# Nanobody edits against a Bacillus thermotolerans DUF2922 domain-containing protein

Target sequence: MNTVLELYFISQLGEEEKMTVRNPKPDLTADEIKSVMEDMIAADIFVTPSGAIASPSRARYVKRTTQDVEF

Starting nanobody, numbered sequentially along the chain: QVQLQESGGGLVQAGGSLRLSCAASGIIFNKMINAWYRQTPGKQRERIAIIFSHDIIVYVDSVKGRFTISRDDAKNTMYLQMNSLIPEDTAVYYCNLAKLGSEPPLDFWGRGTQVTVSS

Modelled complex:
């Protein structure tokens, strides 16, 4: 199964910007994820069209599943 | 005393591979943010790959799919596997350990290792 962790930030100009983490640990808590997002902001390495990432917005795990439909 | 020692740089032809290592003494990698940077002459140092807490790994777009950062906790060593090298990857590569949120913030650098990619 393919699971990703989507991290959404608010940029300096107020736009929501998404970053996708592949193969995340499956059971990160909200506090752990927020702490990492704060570290990503402090690292100051992410350039978006609307400026640097400035604050956490939201996060979610996204899991893709498929179900075959037999005719 | 914290010491970082980089190795694995050198001259390689385009399309080739190199593996850089950064060994640390006096500090434990898995308690730190681990990163690789590179710098070409006359330009600012660029962070290219980073391991955040909980093994969240991020790359800049120019190296995604070609470079892989990793850590061996048993050896207290960080690696950068570089595949499909192109001349644009020519730079001095630095390892970096940081712990944000400590007072004062901790930030340690290696001396750098030269990577040269020829066509």
């Amino acid at each position: 199964m393919n699971t990703v962790l989507e991290l959404y930030f608010i940029s300096q100009l107020g736009e929501e910007e998404k970053m996708t983490v592949r193969n995340p640990k499956p059971d990160l808590t909200a506090d752990e994820i927020k702490s990492v997002m704060e570290d990503m902001i402090a690292a100051d390495i992410f350039v978006t069209p609307s400026g640097a990432i400035a604050s956490p917005s939201r996060a979610r795990y996204v899991k893709r599943t498929t179900q075959d439909v037999e005719f | 005393q914290v010491q970082l020692q980089e190795s694995g740089g050198g001259l390689v032809q385009a399309g080739g591979s190199l593996r850089l290592s950064c060994a640390a003494s006096g500090i434990i990698f898995n308690k730190m943010i681990n990163a690789w940077y590179r710098q070409t002459p006359g330009k600012q140092r660029e962070r290219i790959a980073i391991i955040f807490s909980h093994d969240i790994i991020v790359y800049v777009d120019s190296v995604k799919g070609r470079f892989t950062i990793s850590r061996d906790d048993a050896k207290n060593t960080m690696y950068l596997q570089m595949n499909s090298l192109i001349p644009e990857d020519t730079a001095v590569y630095y390892c970096n350990l940081a712990k944000l949120g400590s007072e004062p913030p901790l930030d340690f650098w290696g001396r750098g290792t030269q990577v040269t990619v020829s066509s």

All structures and outcomes described here are model predictions rather than experimental measurements.

## V58L

Nanobody V58 lies in CDR2. The starting design, the first template, cannot be docked reliably, so the valine has no assignable contacts. The V58L mutant is predicted to bind better. It adopts a defined pose with L58 against target F46, probably because the longer aliphatic side chain reaches that aromatic ring. V58L enters the template.

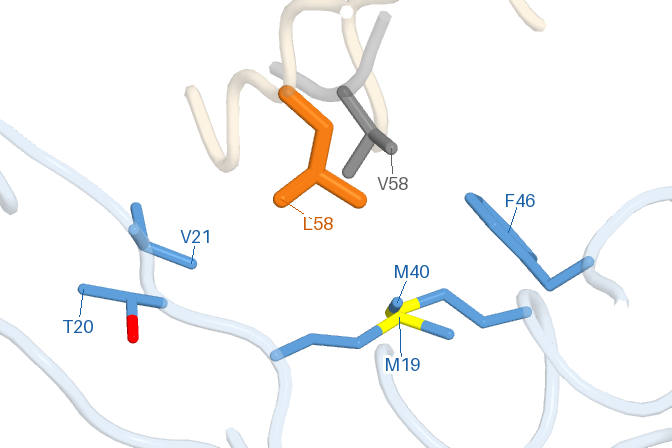
V58L near target M19, V21, M40 and F46, with the old side chain in gray, the new one in orange and target residues in blue. These views use one predicted model apiece and draw its polar contacts as dashes; the description keeps to bonds found in a majority of the models.

## I50W

Nanobody I50, in CDR2, grazes I45 in a target loop. With I50W, computed affinity declines relative to the template. The pose becomes uncertain, which suggests that the bulky indole does not fit beside this loop. I50 stays.

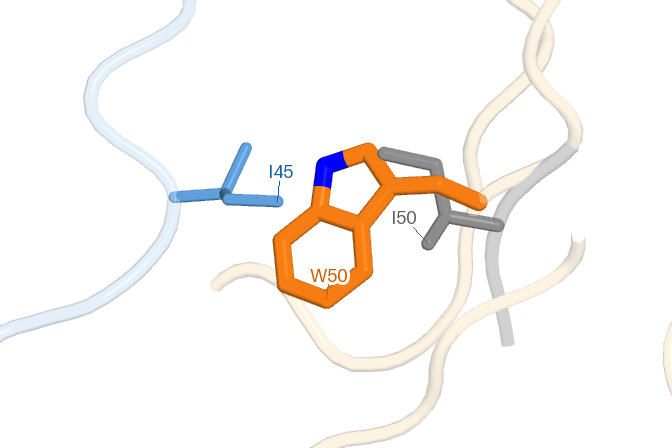
I50W beside target I45.

## F52R

Nanobody F52, also in CDR2, rests against the target's helical V36, D39 and M40 and its loop residue F46. The predicted effect of F52R on binding is strongly unfavorable, and no reliable pose remains. Although arginine could in principle pair with target D39, the patch is mostly nonpolar and probably accommodates a charge poorly. The edit is discarded.

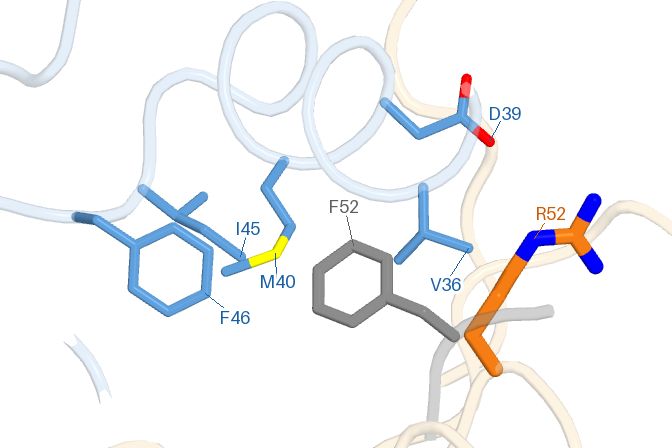
F52R laid onto the template's pose, with target V36, D39, M40 and F46.

## F52Y

This edit adds a hydroxyl to the nanobody ring that contacts target V36, D39, M40 and F46. F52Y is a large loss for predicted binding. The mutant cannot be placed with confidence, so aromaticity alone is not enough. The hydroxyl may lack either room or a hydrogen-bonding partner. F52 is retained.

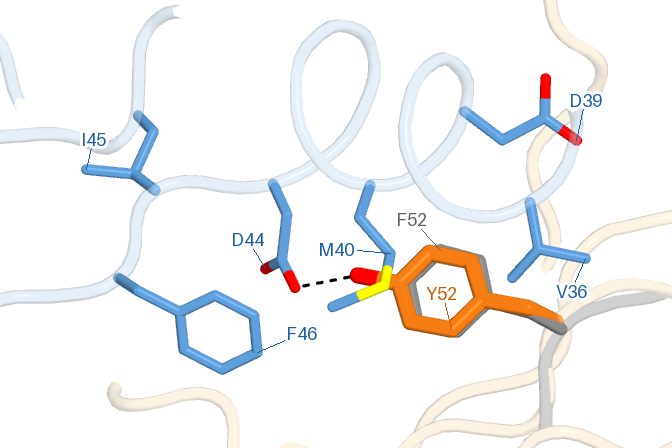
F52Y among target V36, D39, M40 and F46.

## S53N+L58N

In the nanobody's CDR2, S53 lightly touches target V36 and D39, while L58 lies against target F46. In silico, S53N+L58N looks like a major downgrade, with no dependable pose. A polar amide is plausibly a poor substitute for leucine beside an aromatic ring, but the effects of the two edits cannot be separated. Neither is kept.

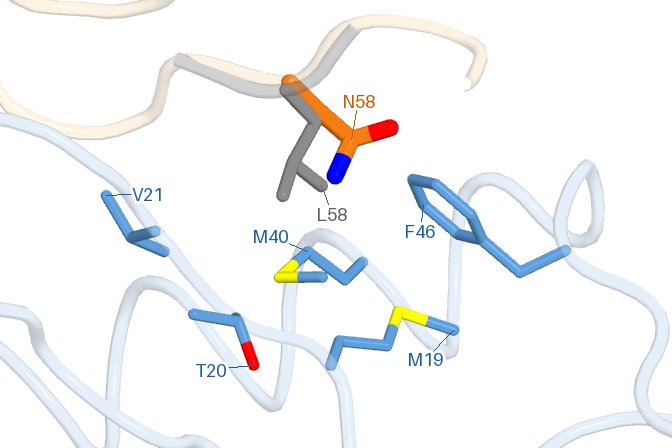
L58N laid onto the template's pose, near target M19, V21, M40 and F46.

## L58Y

Tyrosine replaces the nanobody leucine that meets target F46. The L58Y mutant is expected to bind worse than the template, and its placement is uncertain. Taken with the valine and asparagine results, this suggests that the site prefers a nonpolar side chain of intermediate size. L58 remains.

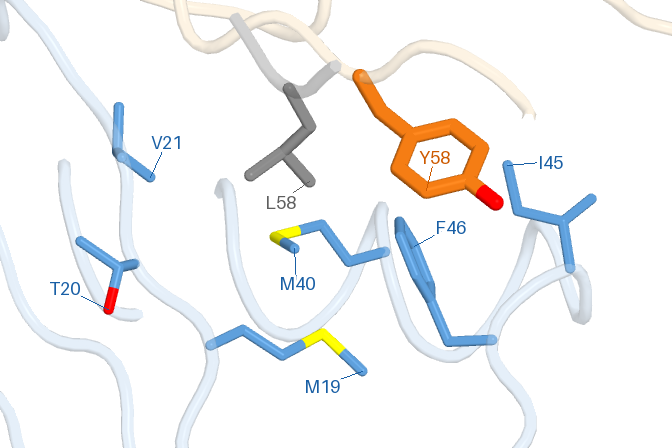
L58Y near target M19, M40, I45 and F46.

## F52Q+S53G

Nanobody F52 covers target V36, D39, M40 and F46, and the adjacent S53 brushes target V36 and D39. With F52Q+S53G, modelled affinity falls far below that of the template. No convincing pose emerges. Glutamine gives up the nonpolar ring and glycine may loosen CDR2, so either could contribute. Both are dropped.

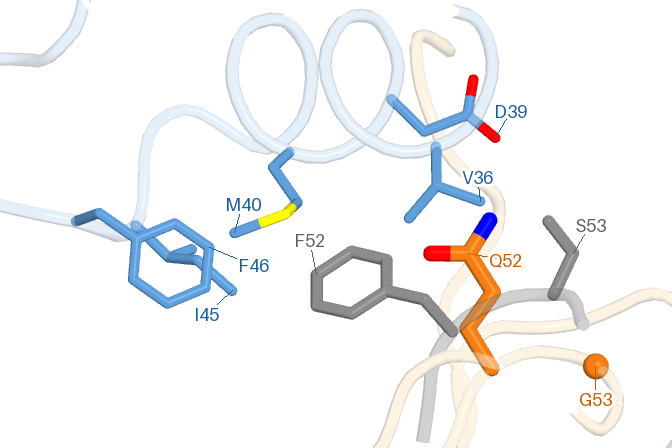
F52Q+S53G laid onto the template's pose, with target V36, D39, M40 and F46.

## I33V+P105K

Nanobody I33, in CDR1, makes marginal contact with target A43, and P105, in CDR3, has no persistent target contact. The computed effect of I33V+P105K is strongly favorable. V33 no longer contacts the target consistently, whereas K105 just reaches target A43. Such small changes do not explain the size of the gain. Removing proline may free CDR3, and lysine may suit the acidic surroundings of target A43, but neither edit is tested alone. Both join the template.

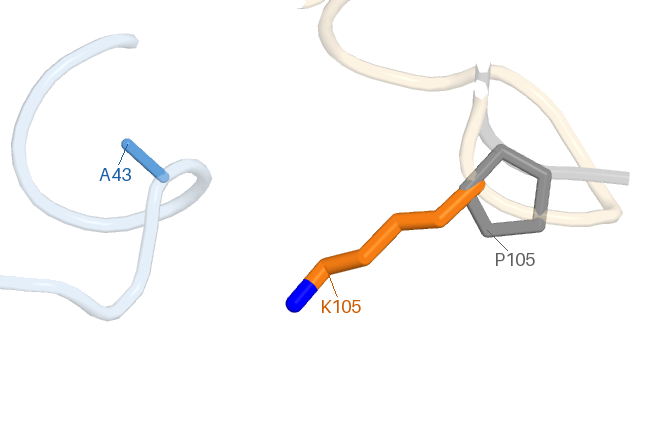
P105K near target A43.

## F52K+L100V

Nanobody F52 sits on target V36, D39, M40 and F46, while L100, in CDR3, leans on D39 and A43 of the target helix. F52K+L100V amounts to a large loss in predicted binding, and the pose is no longer well defined. Lysine probably meets the same difficulty as arginine at position 52, although the shorter valine may also cost packing. The template is unchanged.

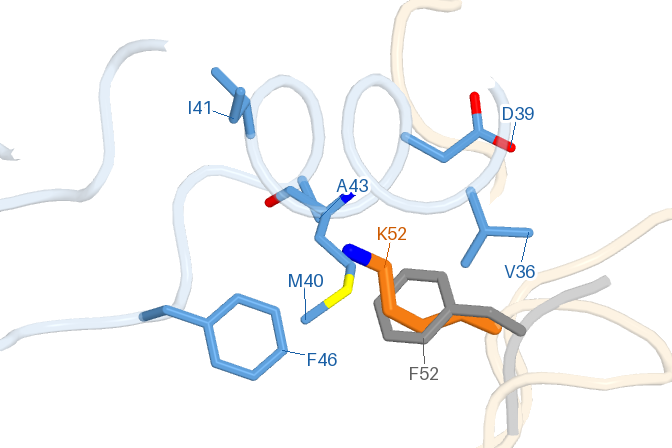
F52K laid onto the template's pose, near target V36, D39, M40 and F46.

## F29V

Nanobody F29, in CDR1, has no stable contact with the target. In the model, F29V looks like a downgrade for binding. V29 also stays clear of the target, so the contacts offer no explanation, though an indirect effect on CDR1 shape is possible. The template keeps F29 at this step.

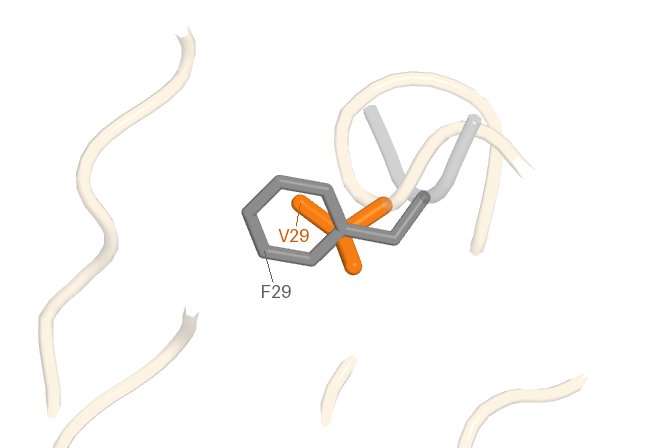
F29V, with no target residue close enough to be drawn.

## S53A+I57P

Nanobody S53 grazes target V36 and D39, and I57, also in CDR2, grazes V21 and R22 on a target strand. The S53A+I57P mutant is predicted to bind worse. A53 keeps only a light contact with target V36, and P57 with target V21. Elsewhere, nanobody framework residue R47 loses its hydrogen bond to the backbone of target I45, and nanobody F52 loses contact with target F46. Proline may distort CDR2, but the missing serine hydroxyl could also matter. Neither edit is adopted.

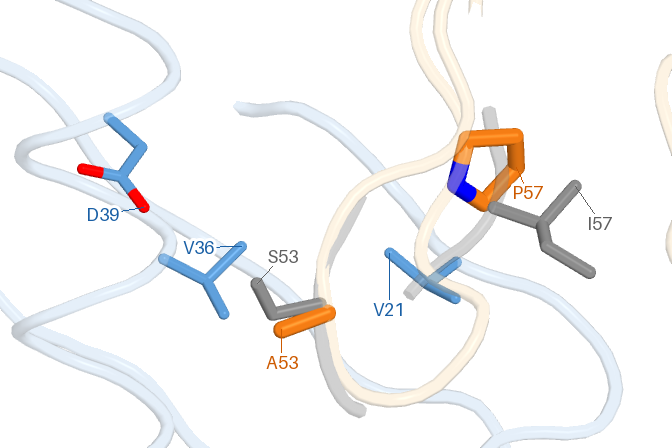
S53A+I57P with target V21, V36 and D39.

## I57T

Threonine replaces nanobody I57, which only skims target V21 and R22. In silico, affinity improves over the template. T57 skims the same residues, leaving the gain unexplained by contacts. Threonine is β-branched like isoleucine, unlike proline, and its polarity may better suit a position at the edge of the interface. I57T is carried forward.

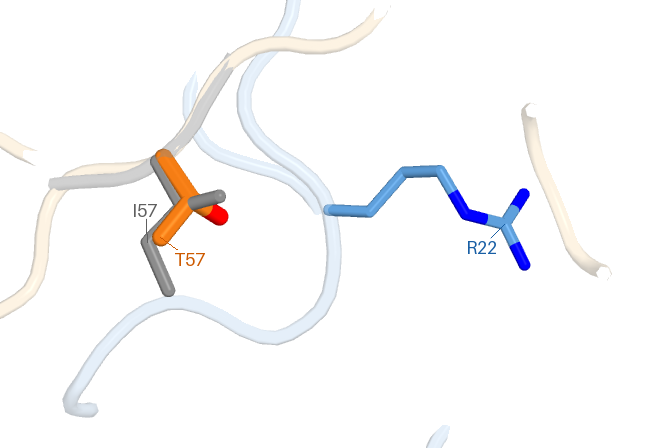
I57T beside target R22.

## L100D

Nanobody L100 lies against target D39 and A43. The modelled effect of L100D on binding is unfavorable. D100 places its carboxylate close to that of target D39, so the loss probably reflects forfeited leucine packing together with repulsion between like charges. L100 stays.

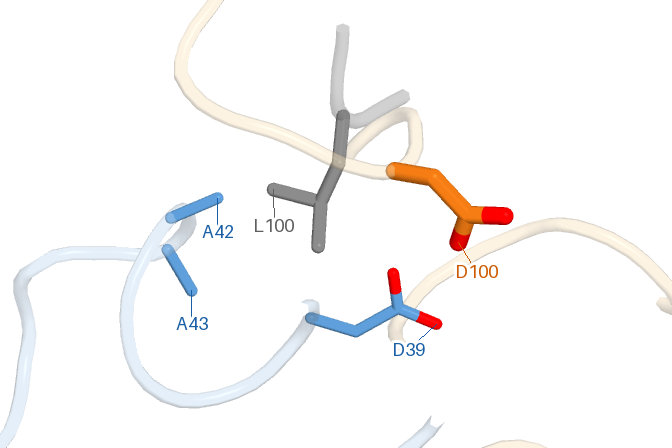
L100D near target D39, A42 and A43.

## F52L

Leucine replaces the nanobody phenylalanine that spans target V36, D39, M40 and F46. F52L is a loss for computed binding, though a smaller one than F52R or F52Y. L52 still meets target V36 and M40 but no longer D39 or F46. Nonpolar character appears sufficient to preserve the pose, while the full ring seems necessary to cover the patch. The edit is not retained.

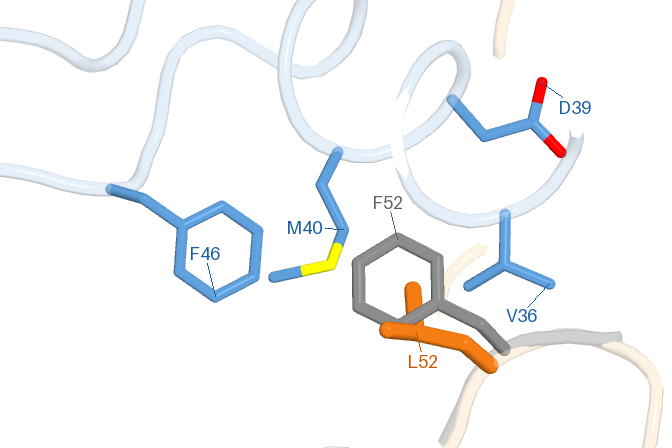
F52L with target V36, D39, M40 and F46.

## F29V+A98L

Neither nanobody F29 in CDR1 nor A98 in CDR3 contacts the target consistently. Checked in silico, F29V+A98L looks like an upgrade. V29 remains away from the target, but L98 now nestles against target A43 and I45, and nanobody K105 gains a hydrogen bond to the backbone of target D44. Because F29V alone is unfavorable on an earlier template, the added nonpolar contact from A98L is the likelier cause, although that edit is never tested separately. Both enter the template.

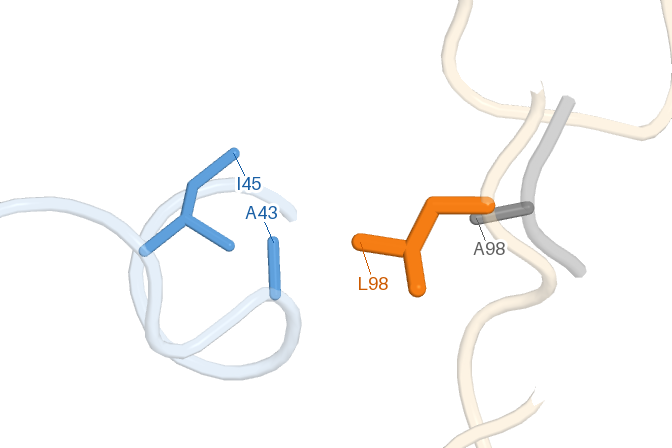
A98L near target A43 and I45.

## F52L+K105R

Nanobody F52 contacts target V36, D39, M40 and F46, and K105 now hydrogen-bonds to the backbone of target A43 and D44. The F52L+K105R mutant is expected to bind worse. L52 again reaches only target V36 and M40, and R105 keeps the bond to target A43 but not to D44. Nanobody L58 gains contact with target V21. F52L is unfavorable by itself and could account for the decline, so the effect of arginine is unresolved. Both edits are set aside.

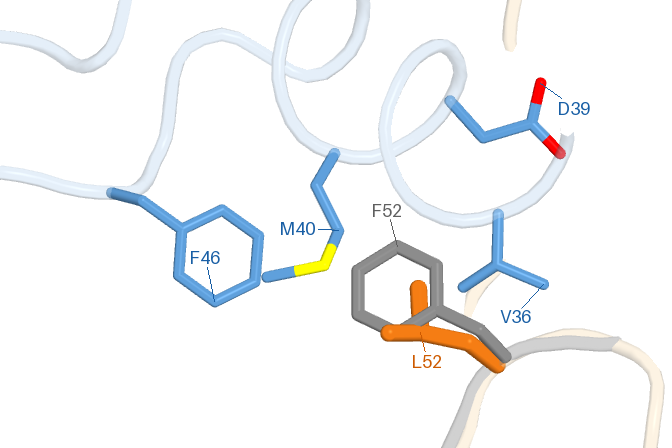
F52L, from F52L+K105R, with target V36, D39, M40 and F46.

## F52L+L100D

Both nanobody positions face the target helix, with F52 on target V36, D39, M40 and nearby F46, and L100 on target D39 and A43. With F52L+L100D, predicted affinity drops sharply relative to the template. L52 retains target V36 and M40, and D100 retains target A43, but neither packs against D39. Nanobody L58 also loses target M40, and K105 loses its bond to the target D44 backbone. Each edit is unfavorable alone on an earlier template, so their costs probably accumulate. Neither is kept.

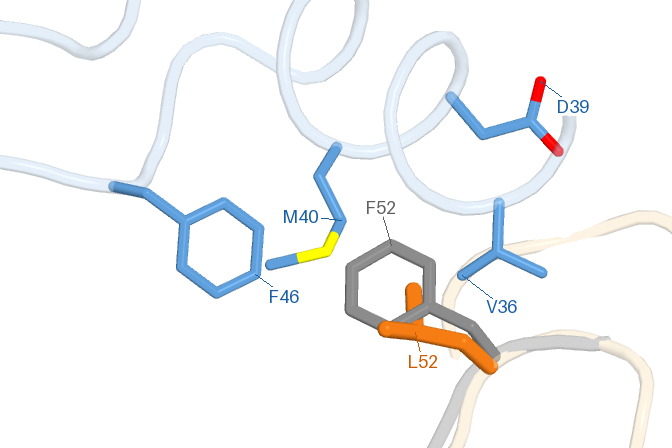
F52L, from F52L+L100D, with target V36, D39, M40 and F46.

## K99D

Nanobody K99, in CDR3, makes no lasting contact with the target. The computed effect of K99D on binding is essentially null. D99 is likewise out of contact, although other interactions shift. Nanobody K105 trades its backbone hydrogen bonds with target A43 and D44 for bonding to target A42. Nanobody L98 loses target I45, and framework K64 brings its positive charge near target R22. The unchanged outcome suggests some tolerance in how CDR3 meets the target. K99 stays.

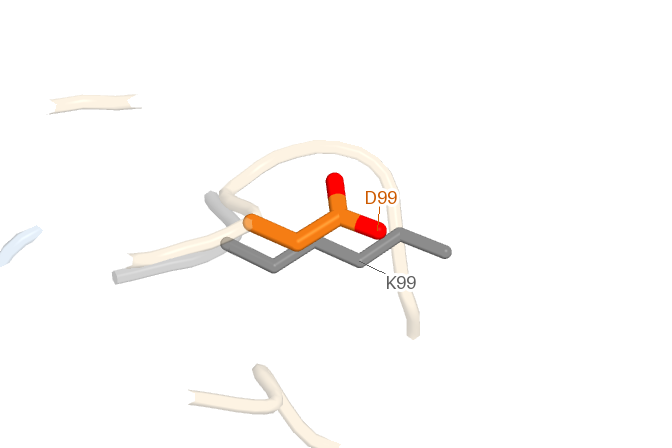
K99D, with no target residue close enough to be drawn.

## The final design

The best design carries F29V+I33V+I57T+V58L+A98L+P105K. It has a confidently modelled interface and is predicted to bind far better than the starting nanobody.

Final sequence: QVQLQESGGGLVQAGGSLRLSCAASGIIVNKMVNAWYRQTPGKQRERIAIIFSHDITLYVDSVKGRFTISRDDAKNTMYLQMNSLIPEDTAVYYCNLLKLGSEPKLDFWGRGTQVTVSS

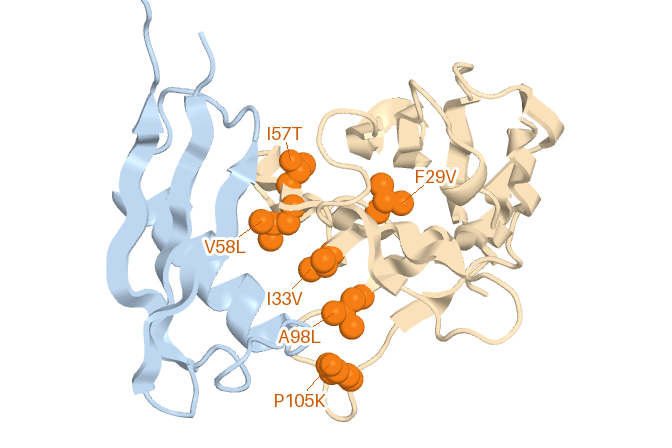
The final complex, with the target in pale blue, the nanobody in pale orange and side chains that differ from the start as orange spheres.

## What the target wants from a binder

The predictions favor nonpolar CDR2 side chains fitted closely to the surface around target V36, M40 and F46. Phenylalanine is preferred at nanobody position 52, where leucine covers less and every mutant with a polar or charged replacement loses its pose. Position 58 favors leucine, which meets target M19, M40 and F46 in the final model. Isoleucine at position 50 also contacts target F46, while position 57, at the edge, does better with threonine.

In CDR3, the models favor leucine at position 100, against target D39 and A43, and probably at position 98, against target A43 and I45. Nanobody K105 and R47 add hydrogen bonds to the target backbone from A43 to I45, although their individual contributions are not isolated.

Other nanobody contacts in the final model are untested by edits. H54 meets target L28 and E32, D55 forms a salt bridge with target K25, I56 rests on target V21, L28 and V36, and K64 lies against target R22.

The predictions argue against tryptophan at nanobody position 50, tyrosine at 52 or 58, charge at 52, and an acidic side chain at 100, next to target D39.